The target is UPF0235 protein IPJ05_13150, from unclassified Nitrosomonas.

Target sequence: MNWCRLEDSGKLILSLYIQPGAKNTRFAGLHGDALKISLSAPPVEGKANKVLIRFLADCFQVAVKQVNIKRGKHSRYKIVEIEQSTINPSLFLESEPS

Starting binder: SSREFKRLRQRIFRKMRRQQAGQPVSREEWQALVDEVKASKELTDWQRAMLELLLMVLLAMMEQ

Computed backbone of the complex, before any changes:
Amino acid sequence: MNWCRLEDSGKLILSLYIQPGAKNTRFAGLHGDALKISLSAPPVEGKANKVLIRFLADCFQVAVKQVNIKRGKHSRYKIVEIEQSTINPSLFLESEPS
Amino acid sequence: SSREFKRLRQRIFRKMRRQQAGQPVSREEWQALVDEVKASKELTDWQRAMLELLLMVLLAMMEQ
């Protein structure tokens, strides 16, 4: 799978193609090797990136500072790193969230 | 709703923990969660997209 990998360090790496300005956030298949996401965010560069970061942080139960756009801050094609993602087993220790 | 979102999210995480502990979770079991997320009337589009992304990532990891 080319759009998604987990590094040995525990970082989750996502290749995304982001279309801002959508009415609803939804997936739209693949765009090349990237997962295409129509994002309900203002089509304004900094604002769309902030919405994407919050979306991913909520999805993987991490803080916004754990979500980093490593490449493509000014492009629809983005490489995003998520540190200590929800795929990390330590996030399941000790808690039974309700 | 926020409660349905959290409930479904925790079910996904519990299955992931089982799989990492060597208790296999079948592709059919994962697909059933995908279907439940898609059919839920209590999730917003935003919440549904989040859970769908999480499940797509988990399924992609299984194939590697």

All structures here are generated by a model, and all effects on binding are predicted from them rather than measured.

What does F13L+M16E do to the binder's first helix, where Phe13 rests on target Gln61 and Thr86, and Met16 on target Thr86, Ile87 and Phe92? The variant ranks far worse than the starting design, which remains the parent sequence. The model cannot place it reliably. Losing a ring while putting a charge beside greasy target residues may be too costly, though the two effects cannot be separated.

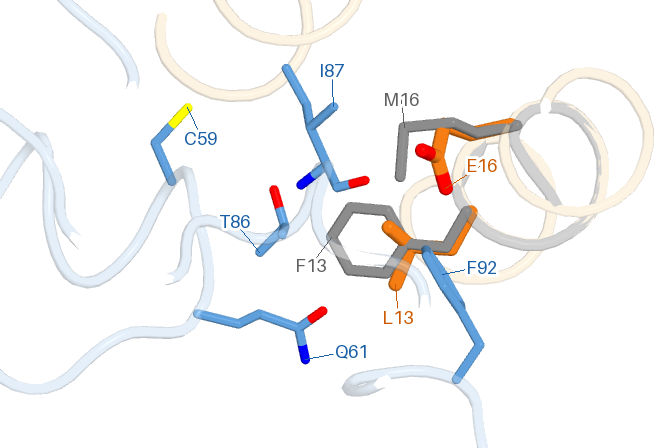
F13L+M16E is overlaid on the parent's pose near target Gln61, Thr86, Ile87 and Phe92, with old side chains gray, new ones orange and target residues blue. Throughout, dashed lines are the polar contacts of just the one model drawn; some don't hold up in repeat predictions, and the text doesn't count them.

How about R17K+M56A, when binder Arg17 touches target Phe92, and Met56, in the third helix, lies against target Trp3, Phe27 and Leu35? This pair scores above the start and becomes the parent sequence. Lys17 has no lasting contact, Ala56 keeps only Phe27, and binder Ala49 picks up target Arg26, while some other packing is lost. A smaller residue at 56 might let the helix settle differently, but the contacts do not explain the gain.

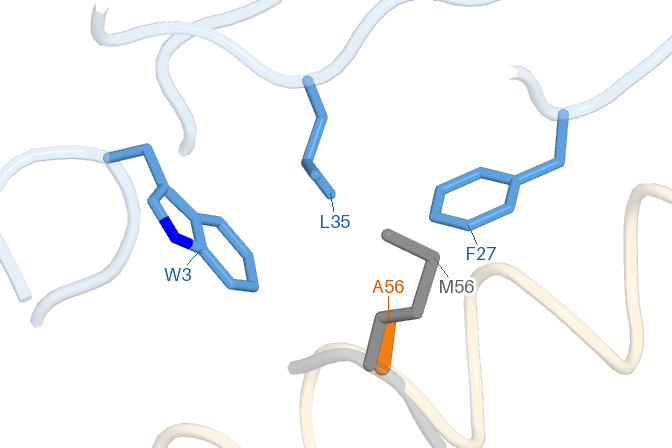
M56A is shown with target Trp3, Phe27 and Leu35.

Binder Asp45 sits against target Asn24, and Leu54 against target Phe60, so what follows from D45S+L54M? The ranking hardly moves, and the parent sequence stays. Ser45 still meets Asn24, while Met54 lies on target Cys59. The acid at 45 seems dispensable, and methionine appears a fair substitute for leucine.

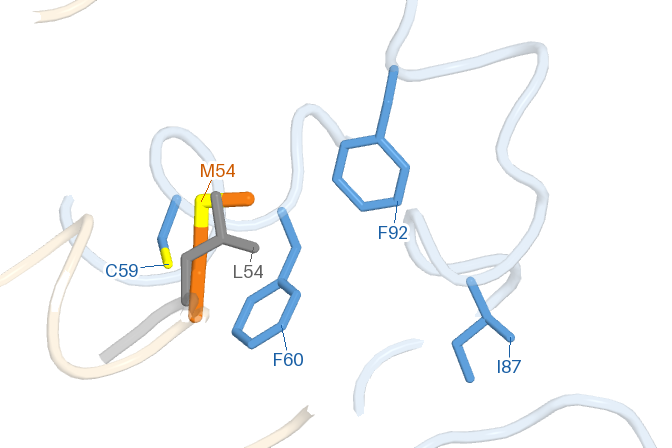
L54M is shown among target Cys59, Phe60, Ile87 and Phe92.

What of F13T+W46F, with binder Phe13 now touching target Gln61, and Trp46 covering target Thr25, Val51 and Phe55? By the model, this variant is far less likely to bind. The pose shifts, Thr13 has no stable partner, and Phe46 only grazes target Asp58. Shrinking both aromatic residues may unseat the binder, with neither clearly to blame.

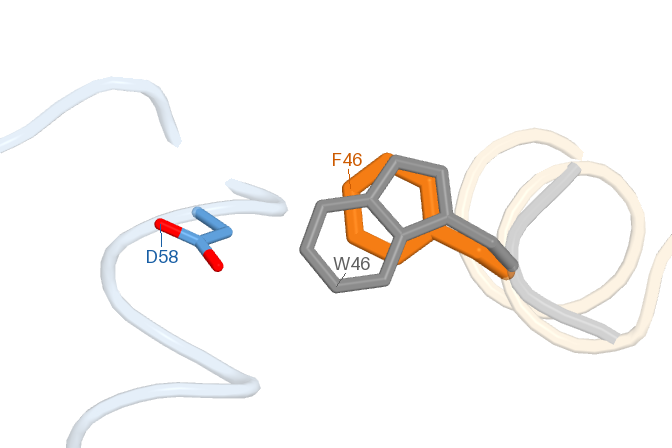
W46F is shown near target Asp58, with the old binder overlaid on the new pose.

What happens with W46V+L54W, which takes the binder's tryptophan off that same patch and puts one where Leu54 meets target Phe60? It scores about level with the parent sequence, which is kept. Val46 holds on to target Phe55, and Trp54 lies on Phe60. Tryptophan at 46 is therefore not indispensable, although the new ring at 54 could be offsetting a loss.

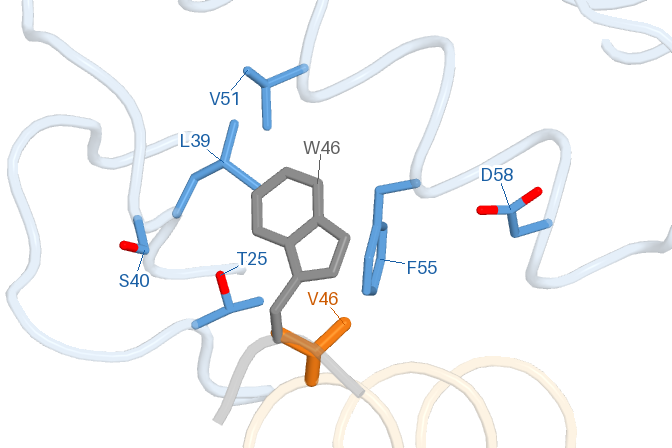
W46V is shown with target Thr25, Val51 and Phe55.

Where does Q20K+M50K lead, given that binder Gln20 currently has no regular partner and Met50 lies across target Phe55, Asp58 and Cys59? The modelled interaction gets weaker. Lys20 brushes target Asn88, and Lys50 keeps methionine's neighbours while forming a salt bridge to Asp58. That bridge may not repay the cost of pulling a charge out of water beside Phe55 and Cys59.

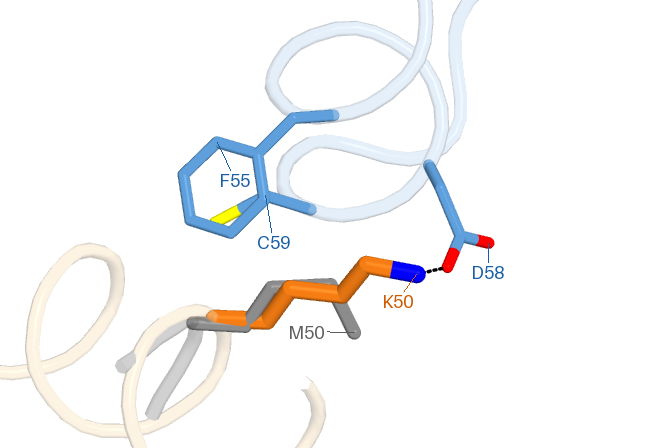
M50K is shown against target Phe55, Asp58 and Cys59.

How does M16S+V57W fare, when binder Met16 touches target Ile87, and Val57 nestles among target Trp3, Leu12 and Phe60? It ranks far below the parent sequence, and no dependable pose emerges. Tryptophan is probably too large for the hollow that valine fills, though the loss of methionine may contribute.

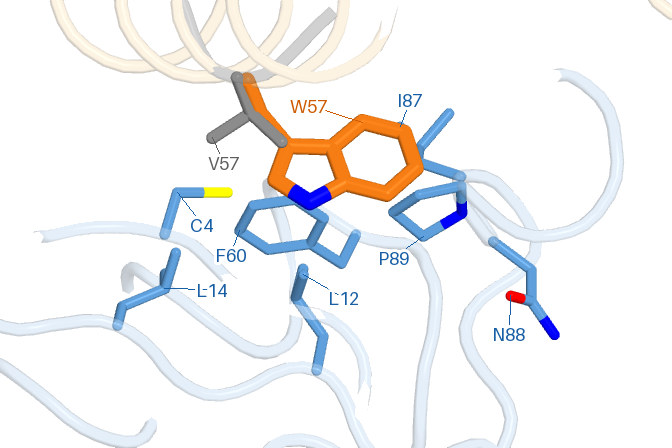
V57W is overlaid on the parent's pose near target Cys4, Leu12, Phe60 and Ile87.

What comes of F13Y+L54K, changing the binder residues that rest on target Gln61 and Phe60, respectively? The modelled interaction gets stronger, and this becomes the parent sequence. Tyr13 makes no consistent contact, but Lys54 hydrogen-bonds to target Gln61 and Thr86. Binder Leu53, Ala56 and Val57 also regain contact with target Phe60, Trp3 and Cys4, respectively. Lysine plausibly suits this border of the greasy patch because its long chain carries an amine out to polar partners, though tyrosine may share the credit.

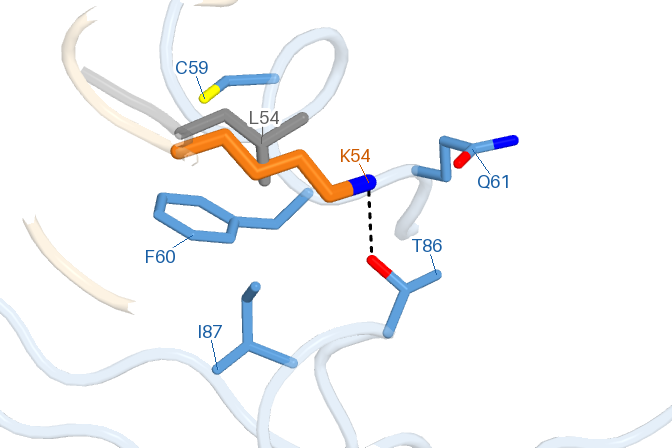
L54K is shown with target Phe60, Gln61 and Thr86.

Binder Leu53 sits on target Phe27, Cys59 and Phe60, while Glu63 skims target Met1, so what does L53F+E63D bring? The variant scores far below the parent sequence. Asp63 loses touch with the target, whereas Phe53 reaches further, adding target Trp3, Leu14, Leu35, Ile37, Phe55 and Leu56. Meanwhile binder Lys54 loses its bond to target Gln61. The ring may be crowding the site, so touching more residues need not mean fitting better.

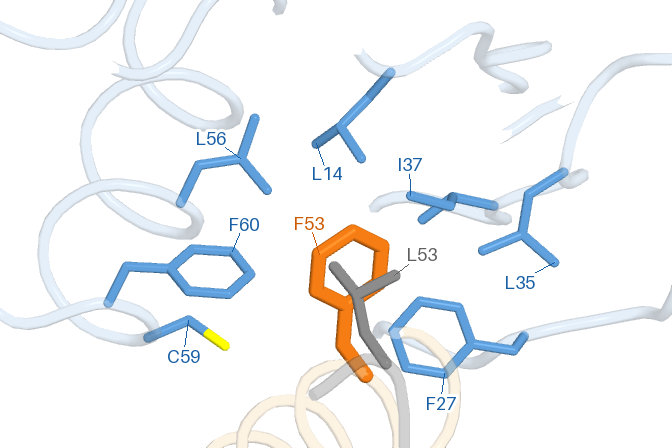
L53F is shown among target Leu14, Phe27, Leu35, Ile37, Leu56, Cys59 and Phe60.

What about M16Q+M50I, with binder Met16 now only skirting target Thr86 and Ile87, and Met50 on target Phe55, Asp58 and Cys59? The model finds it about as likely to bind, so the parent sequence stands. Ile50 preserves methionine's contacts, suggesting that another sizeable hydrophobic residue will serve. Gln16 bonds to the backbone of target Phe92 and touches Leu93, perhaps balancing the lost bond between binder Lys54 and target Gln61.

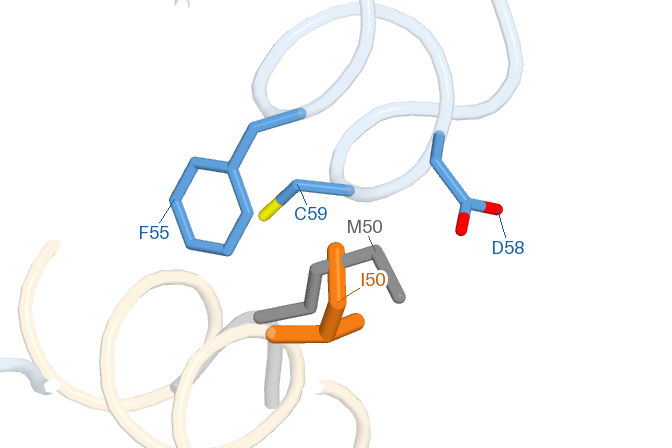
M50I is shown against target Phe55, Asp58 and Cys59.

How does the binder take V57Y+M61V, where Val57 contacts target Trp3, Cys4, Leu12, Phe60 and Ile87, and Met61 runs along target Cys4, Arg5 and Leu6? It ranks far worse, with no trustworthy placement on the target. As with tryptophan, an aromatic ring at 57 likely overfills the space. Valine at 61 may also be too short, and it favors helices less than methionine does.

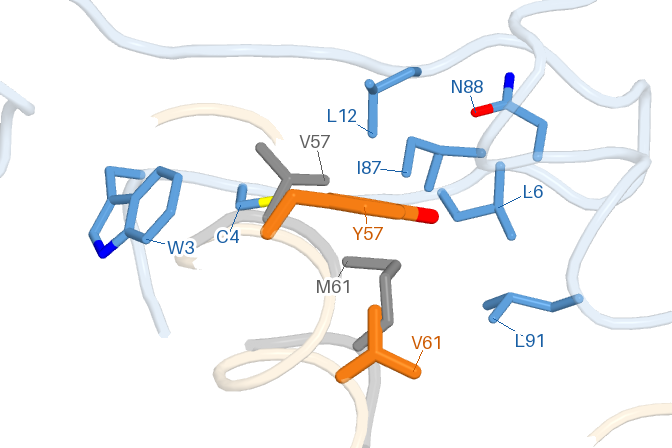
V57Y+M61V is overlaid on the parent's pose near target Trp3, Cys4, Leu6, Leu12 and Ile87.

What is the effect of Y13M+A60P, when binder Tyr13 has no firm contact and Ala60 lies against target Met1, Trp3 and Cys4? Binding becomes far less likely, by the model, which cannot settle on a pose. Proline lacks the backbone hydrogen a helix needs and could distort this contact region. Removing the ring at 13 may matter too.

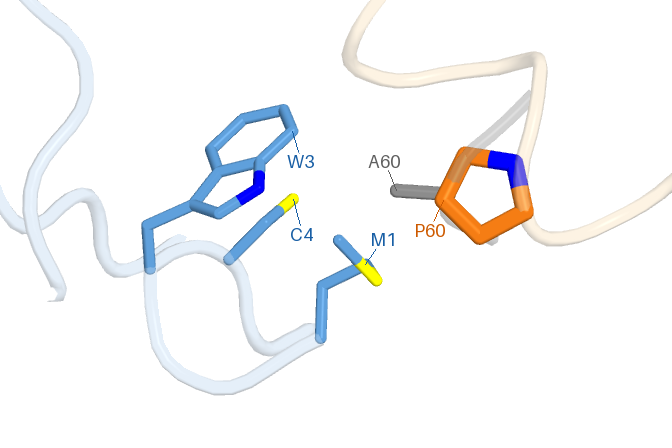
A60P is overlaid on the parent's pose beside target Met1, Trp3 and Cys4.

Binder Gln20 now touches target Leu91, and Asp45 still touches target Asn24, so how does Q20E+D45E compare? It ranks about even and does not replace the parent sequence. Both glutamates keep those partners, and binder Gln19 gains a hydrogen bond to the backbone of Leu91. These positions are probably exposed enough to accommodate a long acidic side chain.

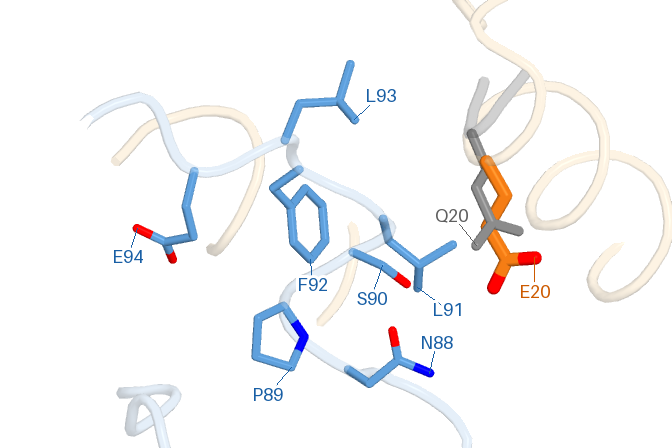
Q20E is shown beside target residues Asn88 to Glu94, including Leu91.

What happens under K54R+Q64V, given that binder Lys54 bonds to target Gln61 and Thr86, and the terminal Gln64 to the backbone of target Cys4? The modelled interaction gets much weaker. Arg54 instead bonds to the backbone of target Cys59 and leans on Phe92, while Val64 has no lasting contact. Position 54 has tolerated other residues without lysine's bonds, so the loss at 64 or arginine's different placement may contribute.

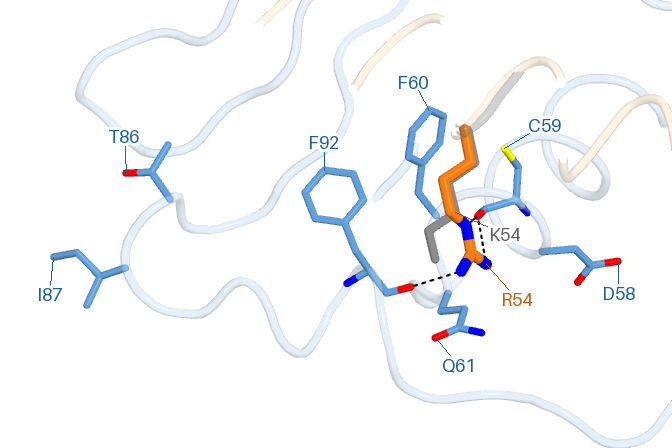
K54R is shown with target Cys59, Gln61, Thr86 and Phe92.

What does W46F+E63S yield, with binder Trp46 on target Thr25, Val51 and Phe55, and Glu63 just reaching target Met1? It scores below the parent sequence. Phe46 retains only Phe55, and Ser63 finds no regular partner. Reduced coverage at 46 is a possible cause, but valine was tolerated there in another pairing, so the glutamate may matter more than its faint contact suggests.

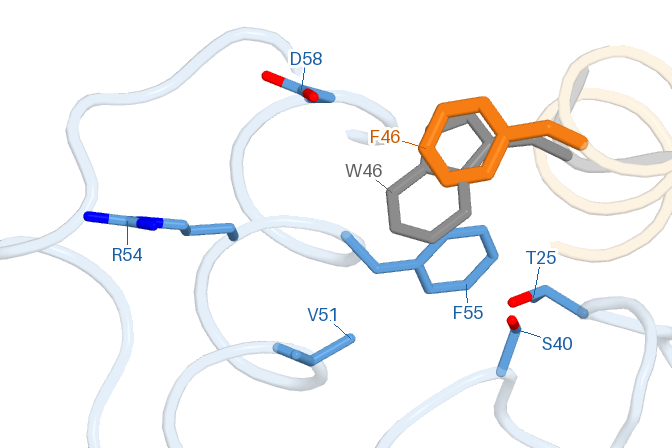
W46F is shown with target Thr25, Val51 and Phe55.

And M16E+A49S, where binder Met16 lightly touches target Thr86 and Ile87, and Ala49 sits close against target Thr25, Arg26 and Phe55? This variant ranks worse. Glu16 holds no contact, while Ser49 bonds to the backbone of Thr25 and keeps Arg26 and Phe55. Binder Leu53 loses target Phe27, and binder Lys54 loses its bond to target Gln61. The new hydrogen bond may come at the expense of the neighbouring fit, or the charge at 16 may be unwelcome.

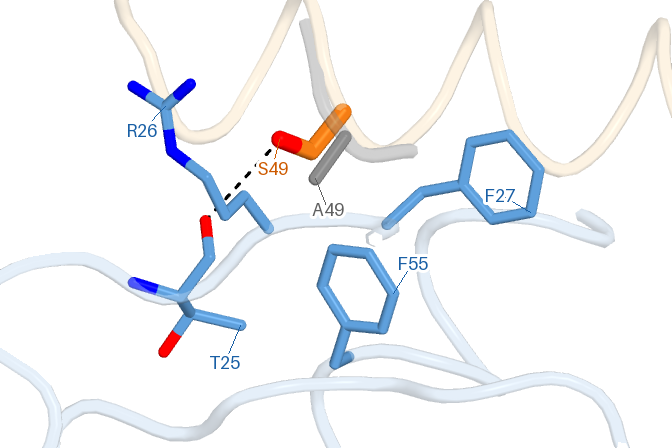
A49S is shown with target Thr25, Arg26, Phe27 and Phe55.

How does Y13F+E52Y turn out, when binder Tyr13 has no settled partner and Glu52 lies against target Phe27? By the model, it is less likely to bind. Phe13 also lacks a partner, and Tyr52 stays on Phe27. Binder Ala49 trades target Arg26 for Phe27, which binder Ala56 no longer touches. The new ring may disturb local packing, but the contacts give no clear explanation.

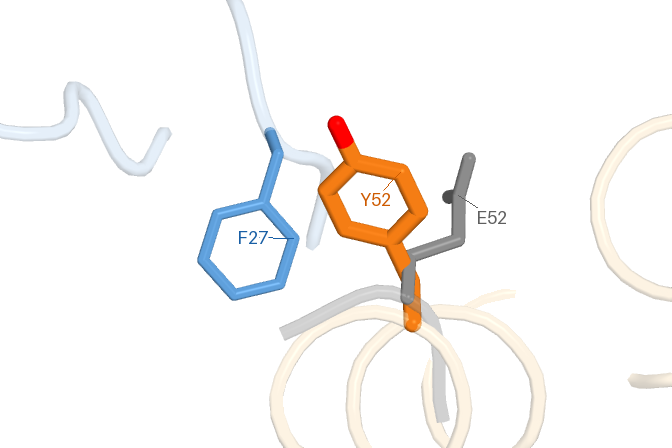
E52Y is shown beside target Phe27.

What if the round is M50A+E52Y, changing the binder methionine on target Phe55, Asp58 and Cys59 along with the glutamate on target Phe27? The result scores below the parent sequence, and the pose moves. Tyr52 remains on Phe27, Ala50 no longer reaches Asp58, and binder Trp46 leaves target Thr25 and bonds to Asp58. Alanine may leave a gap that lets the helix slide, although Tyr52 could be at fault again.

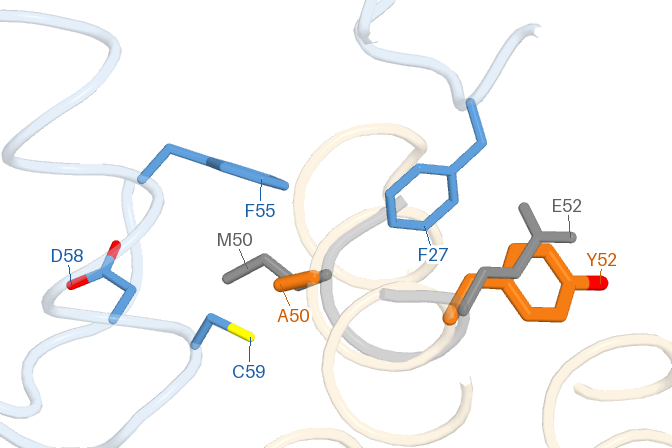
M50A+E52Y is shown with target Phe27, Phe55, Asp58 and Cys59.

What follows from Y13R+A60D, with binder Tyr13 free of regular contacts and Ala60 tucked against target Met1, Trp3 and Cys4? It ranks far worse, and the model offers no reliable pose. Aspartate would press a charge against a largely nonpolar surface, which is a likely penalty. Once more, though, the ring at 13 disappears at the same time.

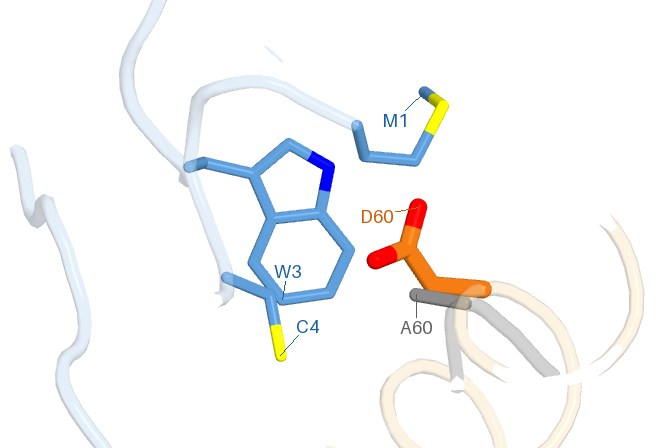
A60D is overlaid on the parent's pose beside target Met1, Trp3 and Cys4.

The best design overall carries R17K+M56A and F13Y+L54K. It ranks far better than the start, and its interface is predicted with confidence.

Final binder: SSREFKRLRQRIYRKMKRQQAGQPVSREEWQALVDEVKASKELTDWQRAMLELKLAVLLAMMEQ

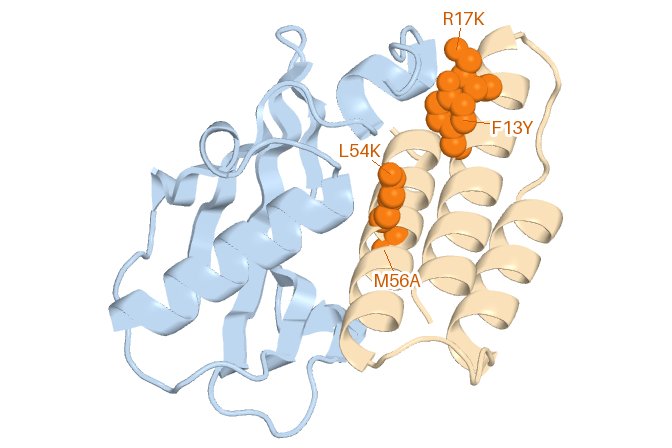
The final complex shows the target in pale blue, the binder in pale orange and the side chains that differ from the start as orange spheres.

What, then, does this target want? Since every round pairs two changes, the lessons for single positions are inferences. The predictions favor a binder whose third helix lays closely fitted hydrophobic residues over target Trp3, Phe27, Phe55, Cys59, Phe60 and Ile87. On the binder, that means leucine at 53, valine at 57, methionine or isoleucine at 50, and small alanines at 49, 56 and 60. Binder Trp46 covers target Thr25, Val51 and Phe55, though valine can be tolerated there, and binder Leu58 and Met61 extend the packing to target Ile87 and Leu6.

Around that core, the predictions favor binder Lys54 reaching target Gln61 and Thr86, Gln64 bonding to the backbone of target Cys4, and glutamate kept at 52. An aromatic residue at binder position 13 also looks prudent, despite its lack of a steady contact in the final design. Binder positions 20 and 45 allow some polar variation. The predictions disfavor aromatic bulk at 53 or 57, proline or aspartate at 60, lysine or alanine at 50, and glutamate at 16, and they show that an added contact or salt bridge does not by itself make a better design.